# Minibinder design against a Listeria helix-turn-helix protein

The target is a helix-turn-helix domain-containing protein from Listeria.

Target sequence: MQTGERIKKRRKELGYNADYLANMLGVSRSTIFRYENGEIEKLPITILESLSSILKTSPAYLMGWIDENSEFINEVENLSNDEIQLISNYRKINERQKGEVNGMINAFLLDEKRSDFSDGQY

Starting binder sequence: SPLPDPRAELERILARLRRKLAALQAELRAREGRISPSAVRRYRTEIRDTRDLIIIARIEIAAQ

Here is the predicted structure of the unmutated complex.
């Protein structure tokens, strides 16, 4: 479920129409529809902060990082700068390229297992 | 330029979020034995949400 779909779902669950959410957020009604329809490539972080508060949910939920569980967040706080850059780069590539990257990672992990069984072949 | 540099704007937001996180953690530490469990949970939720926003900001800065 995309971020815009999650915003719309939470808005409707709370009984808010688009005008009400727009008023609380300080944007136009058309801006709310653009957020909900995914017509804005990236939500401004200050908007995401306000939306999560108004919609009584988490930024992680709205971003699609979790569905209904906050325990994953504790692991995310330990990301190194290299890991942040990897996530940023991964978001820039297409689905075929993501599949190739995941395939290389899986192959490396299998190779590492074989090295462990082979007792120090380096 | 009439518009701020997007990277500089993101770094200002990140700095604000880090100050907010530090303040929330300090307040919880000072009050934890003197406030209700529901108030502790509200602090922990806001700390969690602020940490998420920090990670999101770091990802966006890295994408610049």
């Amino acid at each position: 479920m995309q971020t815009g779909e999650r915003i719309k779902k939470r808005r409707k669950e709370l009984g808010y129409n688009a005008d009400y959410l727009a008023n609380m957020l300080g944007v136009s009604r058309s801006t709310i529809f653009r957020y909900e329809n995914g017509e804005i490539e990236k939500l401004p972080i200050t908007i995401l902060e306000s939306l999560s508060s108004i919609l009584k949910t988490s930024p992680a939920y709205l971003m699609g990082w979790i569905d209904e569980n906050s325990e994953f967040i504790n692991e995310v706080e330990n990301l190194s700068n290299d890991e942040i850059q990897l996530i940023s780069n991964y978001r820039k590539i297409n689905e075929r390229q993501k599949g190739e990257v995941n395939g290389m990672i899986n192959a490396f992990l299998l190779d590492e297992k074989r090295s462990d069984f082979s007792d120090g072949q380096y | 330029s009439p518009l701020p540099d997007p990277r500089a704007e993101l770094e200002r937001i990140l700095a604000r979020l880090r100050r907010k996180l530090a303040a929330l953690q300090a307040e919880l530490r000072a009050r934890e034995g003197r406030i209700s469990p529901s108030a502790v949970r509200r602090y922990r939720t806001e700390i969690r949400d602020t940490r998420d926003l920090i990670i999101i900001a770091r990802i966006e800065i890295a994408a610049q």

None of these binders has been made or tested, and every structure and binding effect described here is a prediction.

## Binder positions facing target E49 and N81

Trial 1 introduces L17R+R58Y, and the variant is far inferior by the score to the starting design. In the starting binder, L17 on helix 1 only grazes target I45 and E49. R58 on helix 2 hydrogen-bonds to target N81 and the backbone of L79, and rests against I84. The variant cannot be placed reliably on the target. Tyrosine may be unable to reproduce arginine's hydrogen bonds, but the new charge at position 17 could also be responsible.

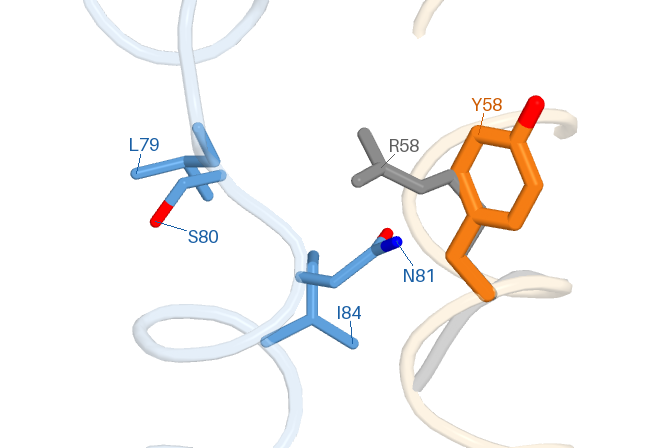
R58Y overlaid on the earlier pose near target L79, N81 and I84, with the old side chain gray, the new one orange and target residues blue. Dashes in these pictures mark polar contacts in a single prediction; the discussion ignores those that don't recur across predictions.

Trial 2 makes the mutation R16K, which is inferior by the score. Binder R16 forms a salt bridge from helix 1 to target E49, whereas lysine holds no lasting contact. A new salt bridge between binder R51 and target E75 does not make up the difference. Since the positive charge is preserved, the site probably depends on arginine's longer reach and broad guanidinium group.

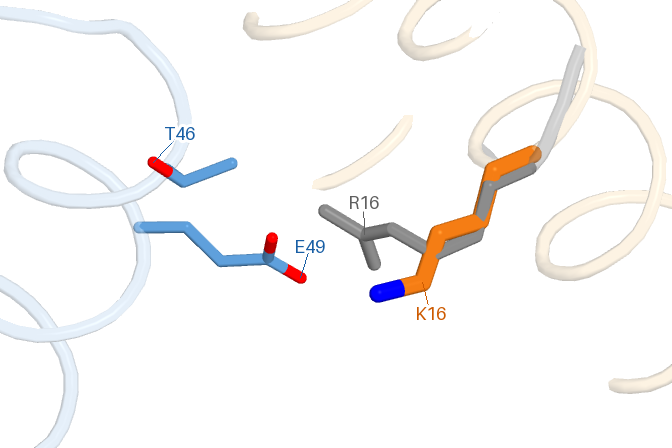
R16K beside target T46 and E49.

Trial 3, R16L+K20L, scores as far inferior to the starting design. Binder R16 and K20 lie one helical turn apart, and each pairs with target E49. With leucines in their place, no dependable binding pose is predicted. A likely reason is that leucine offers the glutamate neither a countercharge nor a hydrogen bond.

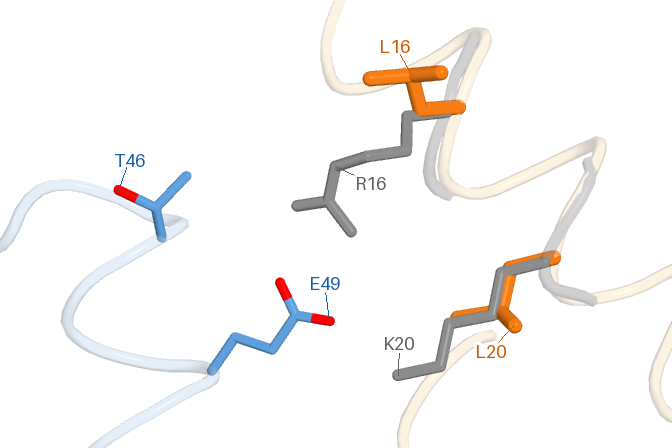
R16L+K20L overlaid on the earlier pose, with target T46 and E49.

## Helix 2 and the surface around target W65

In trial 4, I59W leaves the score about level. Binder I59, near the end of helix 2, lies against target I84, I87, S88 and R91. Tryptophan keeps R91 and reaches W65 but gives up the rest, and the backbone hydrogen bond from binder A63 to target S88 disappears. The larger ring seems to exchange one patch of packing for another, and isoleucine stays.

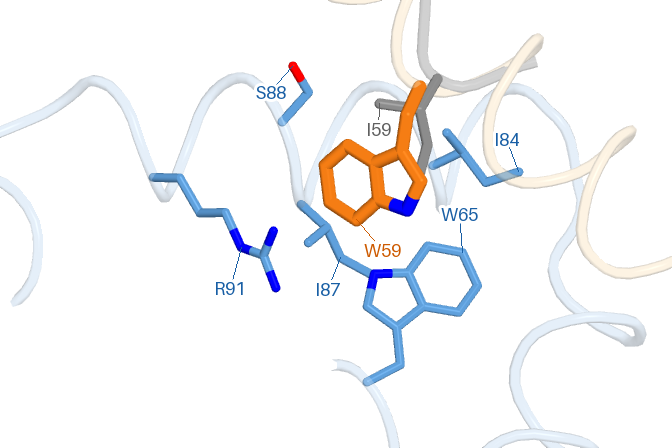
I59W among target W65, I84, I87, S88 and R91.

Trial 5 tests I55R, and the result is comparable by the score to the starting design. Binder I55 sits against the hydrophobic target residues W65, V76, L79 and I84, while arginine lies along W65 and E77. Binder R58 loses its contacts with target L79 and I84, and binder I59 leaves target R91. Arginine's long aliphatic stem may partly stand in for isoleucine, though the contacts do not explain why these losses cost so little. The mutation is not kept.

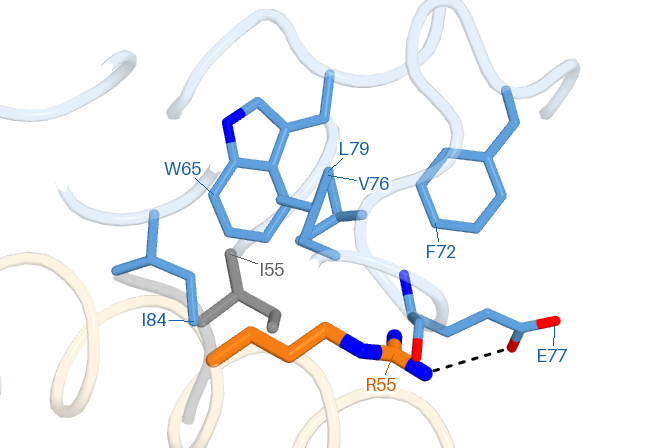
I55R with target W65, V76, E77, L79 and I84.

With D52M in trial 6, the score is again essentially unchanged. Binder D52, in the middle of helix 2, makes only glancing contact with target A60 and W65. Methionine settles against both and extends to P59, I73 and V76, while binder I59 loses target R91. A nonpolar side chain should suit this surface, but the wider contact brings no clear predicted gain, and the starting design remains the current lead.

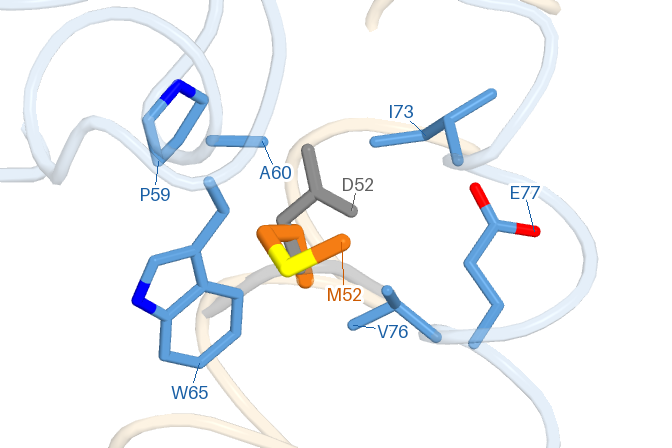
D52M with target P59, A60, W65, I73 and V76.

Trial 7 places D52W at the same position, and this variant is superior by the score. Where the binder's aspartate hardly meets the target, tryptophan packs against target A60, W65 and V76. Methionine also removes the charge and reaches these residues without a gain, so the advantage probably comes from the broad, rigid indole ring, which can cover a hydrophobic surface with little loss of flexibility. The D52W design becomes the current lead.

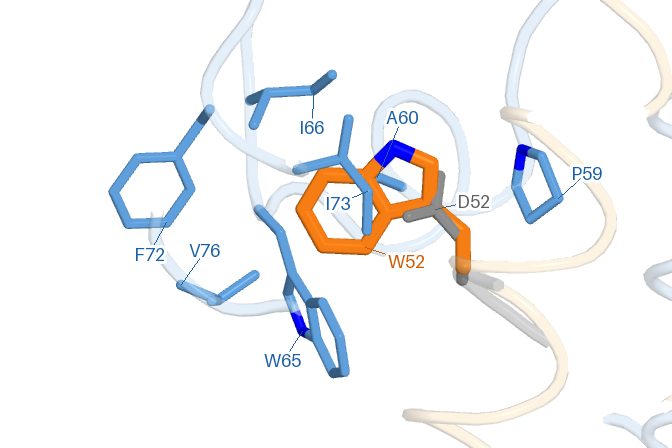
D52W with target A60, W65, V76 and their neighbours.

## Charged positions on both helices

Trial 8 adds E60M and is far inferior to the current lead by the score. In the lead, binder E60 on helix 2 forms a salt bridge with target K42 and leans on I45. The methionine variant yields no trustworthy pose. Methionine could in principle supply the packing but cannot pair with a lysine, which suggests that the acidic group matters here.

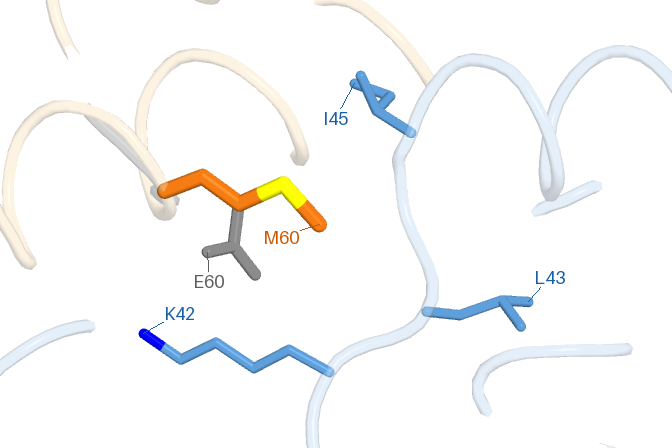
E60M near target K42, L43 and I45.

R16N, in trial 9, gives a design that is inferior by the score. The salt bridge from binder R16 to target E49 is lost, and the short, neutral asparagine finds no stable partner. As with lysine, the replacement appears to lack the reach and shape that let arginine hold this glutamate.

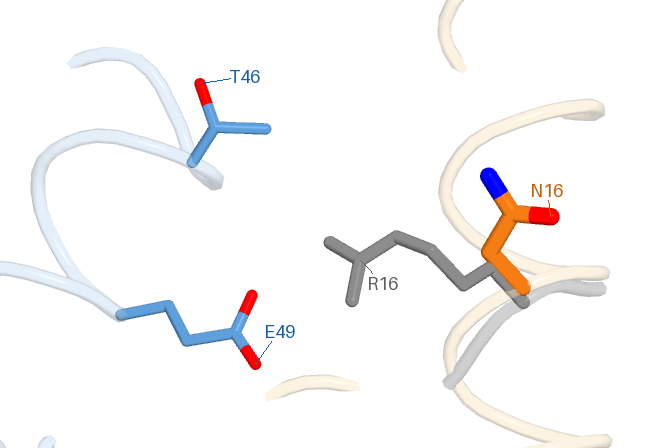
R16N beside target T46 and E49.

Trial 10 combines D49N+R51K on helix 2, and the score rates the pair superior to the current lead. Binder D49 rests on target S58 and P59. Asparagine keeps P59 and hydrogen-bonds to the backbone of target T57, plausibly because its amide can donate a hydrogen bond where a carboxylate cannot.

Binder R51, which pairs with target E77 in the starting design, only brushes it in the D52W lead. Lysine restores that salt bridge and packs against target I73 and E77, while binder I59 loses its contact with target R91. Neither mutation is tested alone, so the gain belongs to the pair. Both are carried forward with D52W as the current lead.

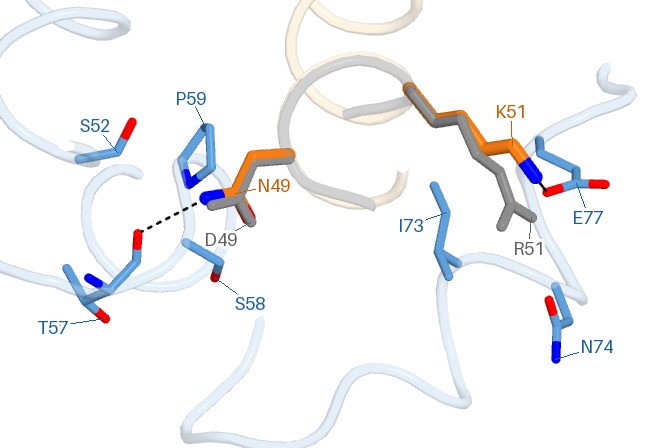
D49N+R51K with target T57, S58, P59, I73 and E77.

## The central face of helix 2

Trial 11 introduces W52E+I55A, which is inferior by the score. In the current lead, binder W52 spreads across target P59, A60, W65, I66, F72, I73 and V76. Glutamate retains only P59 and A60, adding a hydrogen bond to the A60 backbone. Alanine at binder position 55 still touches target W65 and V76, as isoleucine does.

Elsewhere, binder I56 gains target M63, but binder R48 and K51 leave target I73, and binder N49 loses its hydrogen bond to target T57. Replacing the ring with a charge on a hydrophobic surface is a plausible cause, although the smaller side chain at position 55 may contribute.

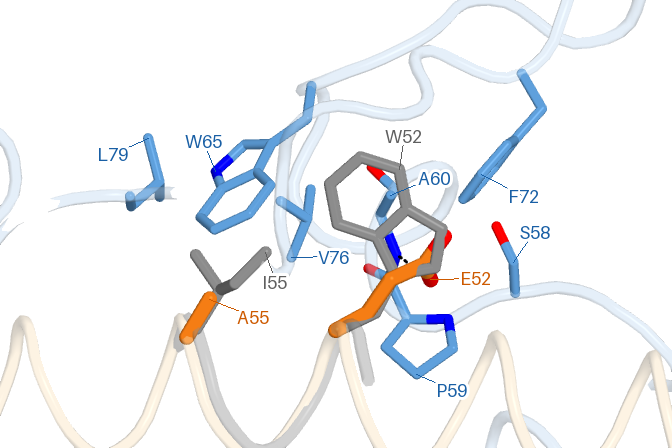
W52E+I55A with target P59, A60, W65, F72 and V76.

In trial 12, A57T is about even with the current lead by the score. Alanine and threonine at this binder position both merely skim target I45. Binder I56 picks up target P59, while binder I56 and E60 lose contact with target I45. Position 57 seems peripheral enough to accept a small change, and alanine is retained.

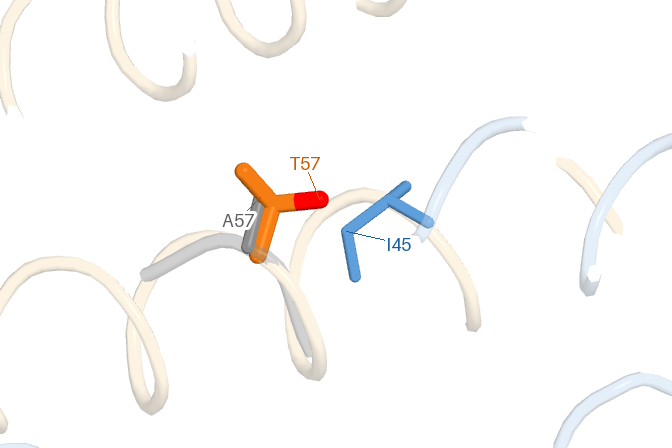
A57T next to target I45.

Trial 13 tries R48N+W52H, and by the score it is inferior to the current lead. Binder R48 lies against target S70 and I73. Asparagine instead hydrogen-bonds to the backbone of target I73 and N74 and touches V76. Histidine at binder position 52 keeps only target A60 and V76 from tryptophan's broad footprint.

Binder K51 shifts to target V76, losing I73 and its salt bridge with E77, while binder N49 and I55 gain target S58 and L79, respectively. The result fits the idea that a small, polar ring cannot replace the indole, but the effect of R48N cannot be separated from it.

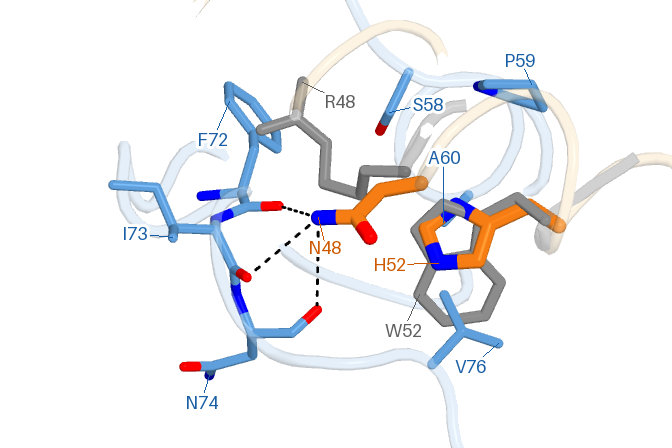
R48N+W52H with target A60, F72, I73, N74 and V76.

## Binder positions around target I45, E49 and I84

Trial 14, R16L+L53H, is far inferior by the score. Leucine at binder position 16 gives up the salt bridge to target E49 and makes no persistent contact. On helix 2, histidine touches the same target residues as binder L53, namely L48, E49 and P59. Binder I13 loses target T46, and binder I55 moves from target V76 to E77. The drop is larger than for either single mutation of R16, so a polar ring in leucine's largely nonpolar site may add to the cost, though neither mutation is tested alone.

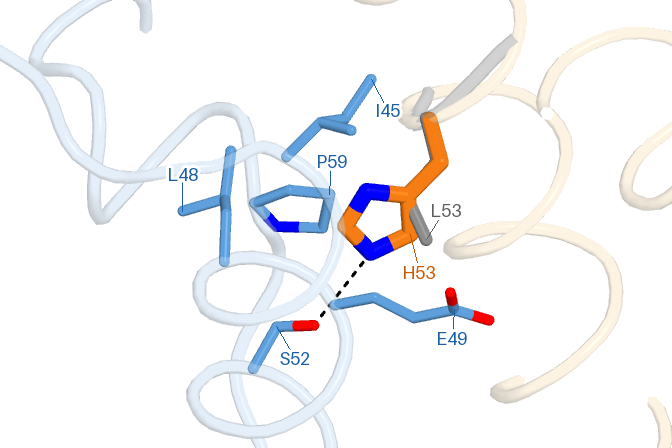
L53H with target L48, E49 and P59.

For trial 15 the mutations are I56H+A57M, and the score marks the variant as far inferior. Binder I56 packs against target I45 and W65, whereas histidine keeps I45 and exchanges W65 for M63. Methionine at binder position 57 makes fuller contact with target I45 than alanine does.

Binder I13 loses target T46, and binder K51 no longer packs against target I73 and E77, although binder N49 gains target S58 and binder I59 regains target R91. Burying a polar ring among hydrophobic residues may be costly, or the bulkier pair may shift the helix. This trial cannot distinguish the two.

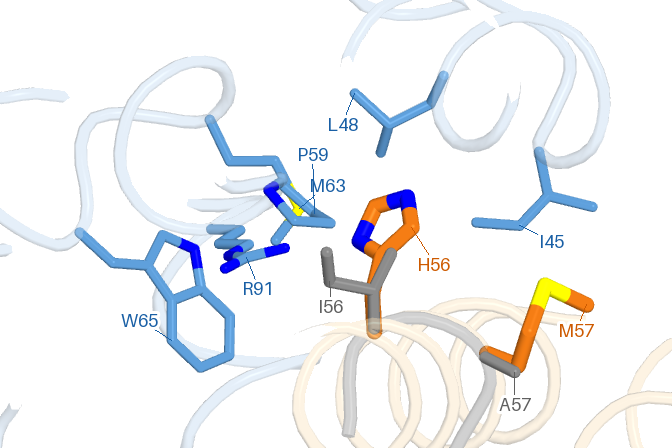
I56H+A57M with target I45, M63 and W65.

Trial 16 makes the single mutation K20I, which proves far inferior to the current lead by the score. Binder K20 forms a salt bridge with target E49, but isoleucine has no consistent contact. Binder I13 also slips off target I45, while binder I59 gains target R91. Because R16 is still present, the result suggests that arginine alone is not enough to secure helix 1 at E49.

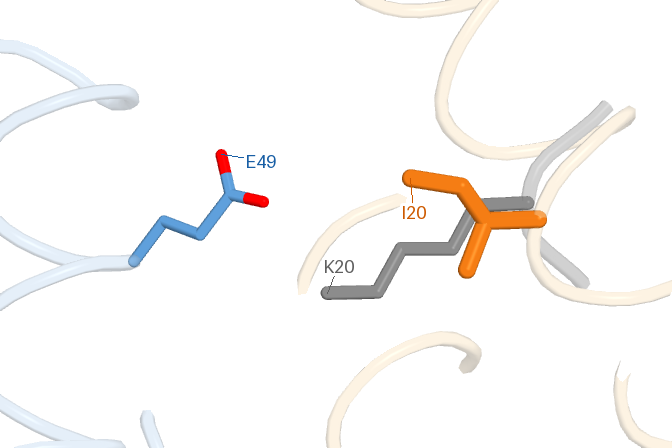
K20I opposite target E49.

Trial 17 pairs K20Y+R58F, and the design is far inferior by the score. In the current lead, binder K20 pairs with target E49, and binder R58 hydrogen-bonds to target N81 and the L79 backbone while resting on I84. With aromatic rings at both positions, the prediction finds no convincing placement. Tyrosine lacks lysine's charge, and phenylalanine has no side-chain hydrogen-bond donor. Since changing K20 alone is already very costly in trial 16, the share due to R58F is uncertain.

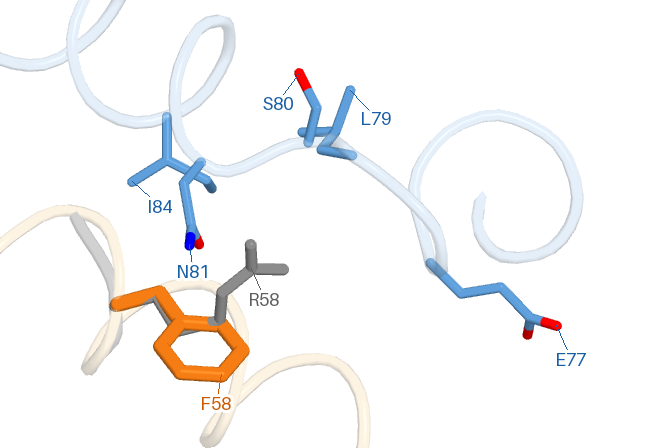
R58F overlaid on the earlier pose near target L79, N81 and I84.

## What the target wants from a binder

The best design overall is the lead from trial 10, carrying D49N+R51K+D52W. It is far superior to the starting design by the score, and its interface is predicted with confidence.

Final binder sequence: SPLPDPRAELERILARLRRKLAALQAELRAREGRISPSAVRRYRTEIRNTKWLIIIARIEIAAQ

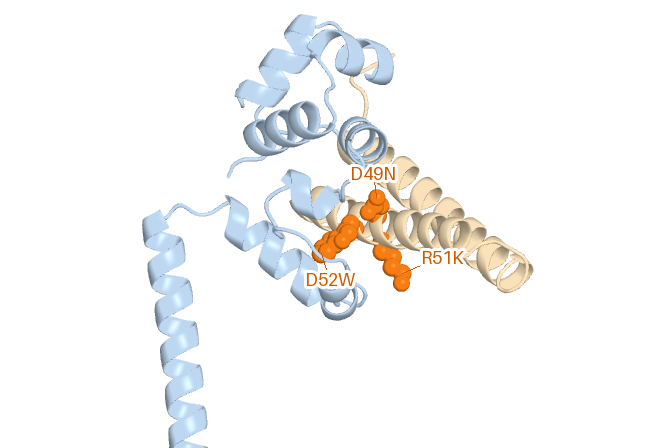
The final complex, with the target pale blue, the binder pale orange and the side chains that differ from the start as orange spheres.

On binder helix 1, the predictions favor arginine at position 16 and lysine at 20, both paired with target E49, with I13 packed against target I45 and T46. On helix 2, they favor tryptophan at 52 to cover the hydrophobic surface around target A60, W65 and V76. Asparagine at 49 and lysine at 51 are favored as a pair, engaging the target's T57 backbone and E77.

Binder L53, I55, I56 and I59 supply the remaining hydrophobic packing. Positions 55 and 59, along with the peripheral 57, each accept the single substitution tried without a predicted gain. The predictions support keeping binder E60, although its salt bridge to target K42 is not seen in the final model. They also favor keeping binder R58 for its hydrogen bonds to target L79 and N81, with the caveat that it is only changed alongside other mutations.

The clearest things to avoid, by these predictions, are replacing binder R16, even with lysine, and putting nonpolar side chains at 20 or 60. Aromatic residues at 58, glutamate or histidine at 52, and histidine at 53 or 56 also look unfavorable, though that evidence comes only from paired mutations.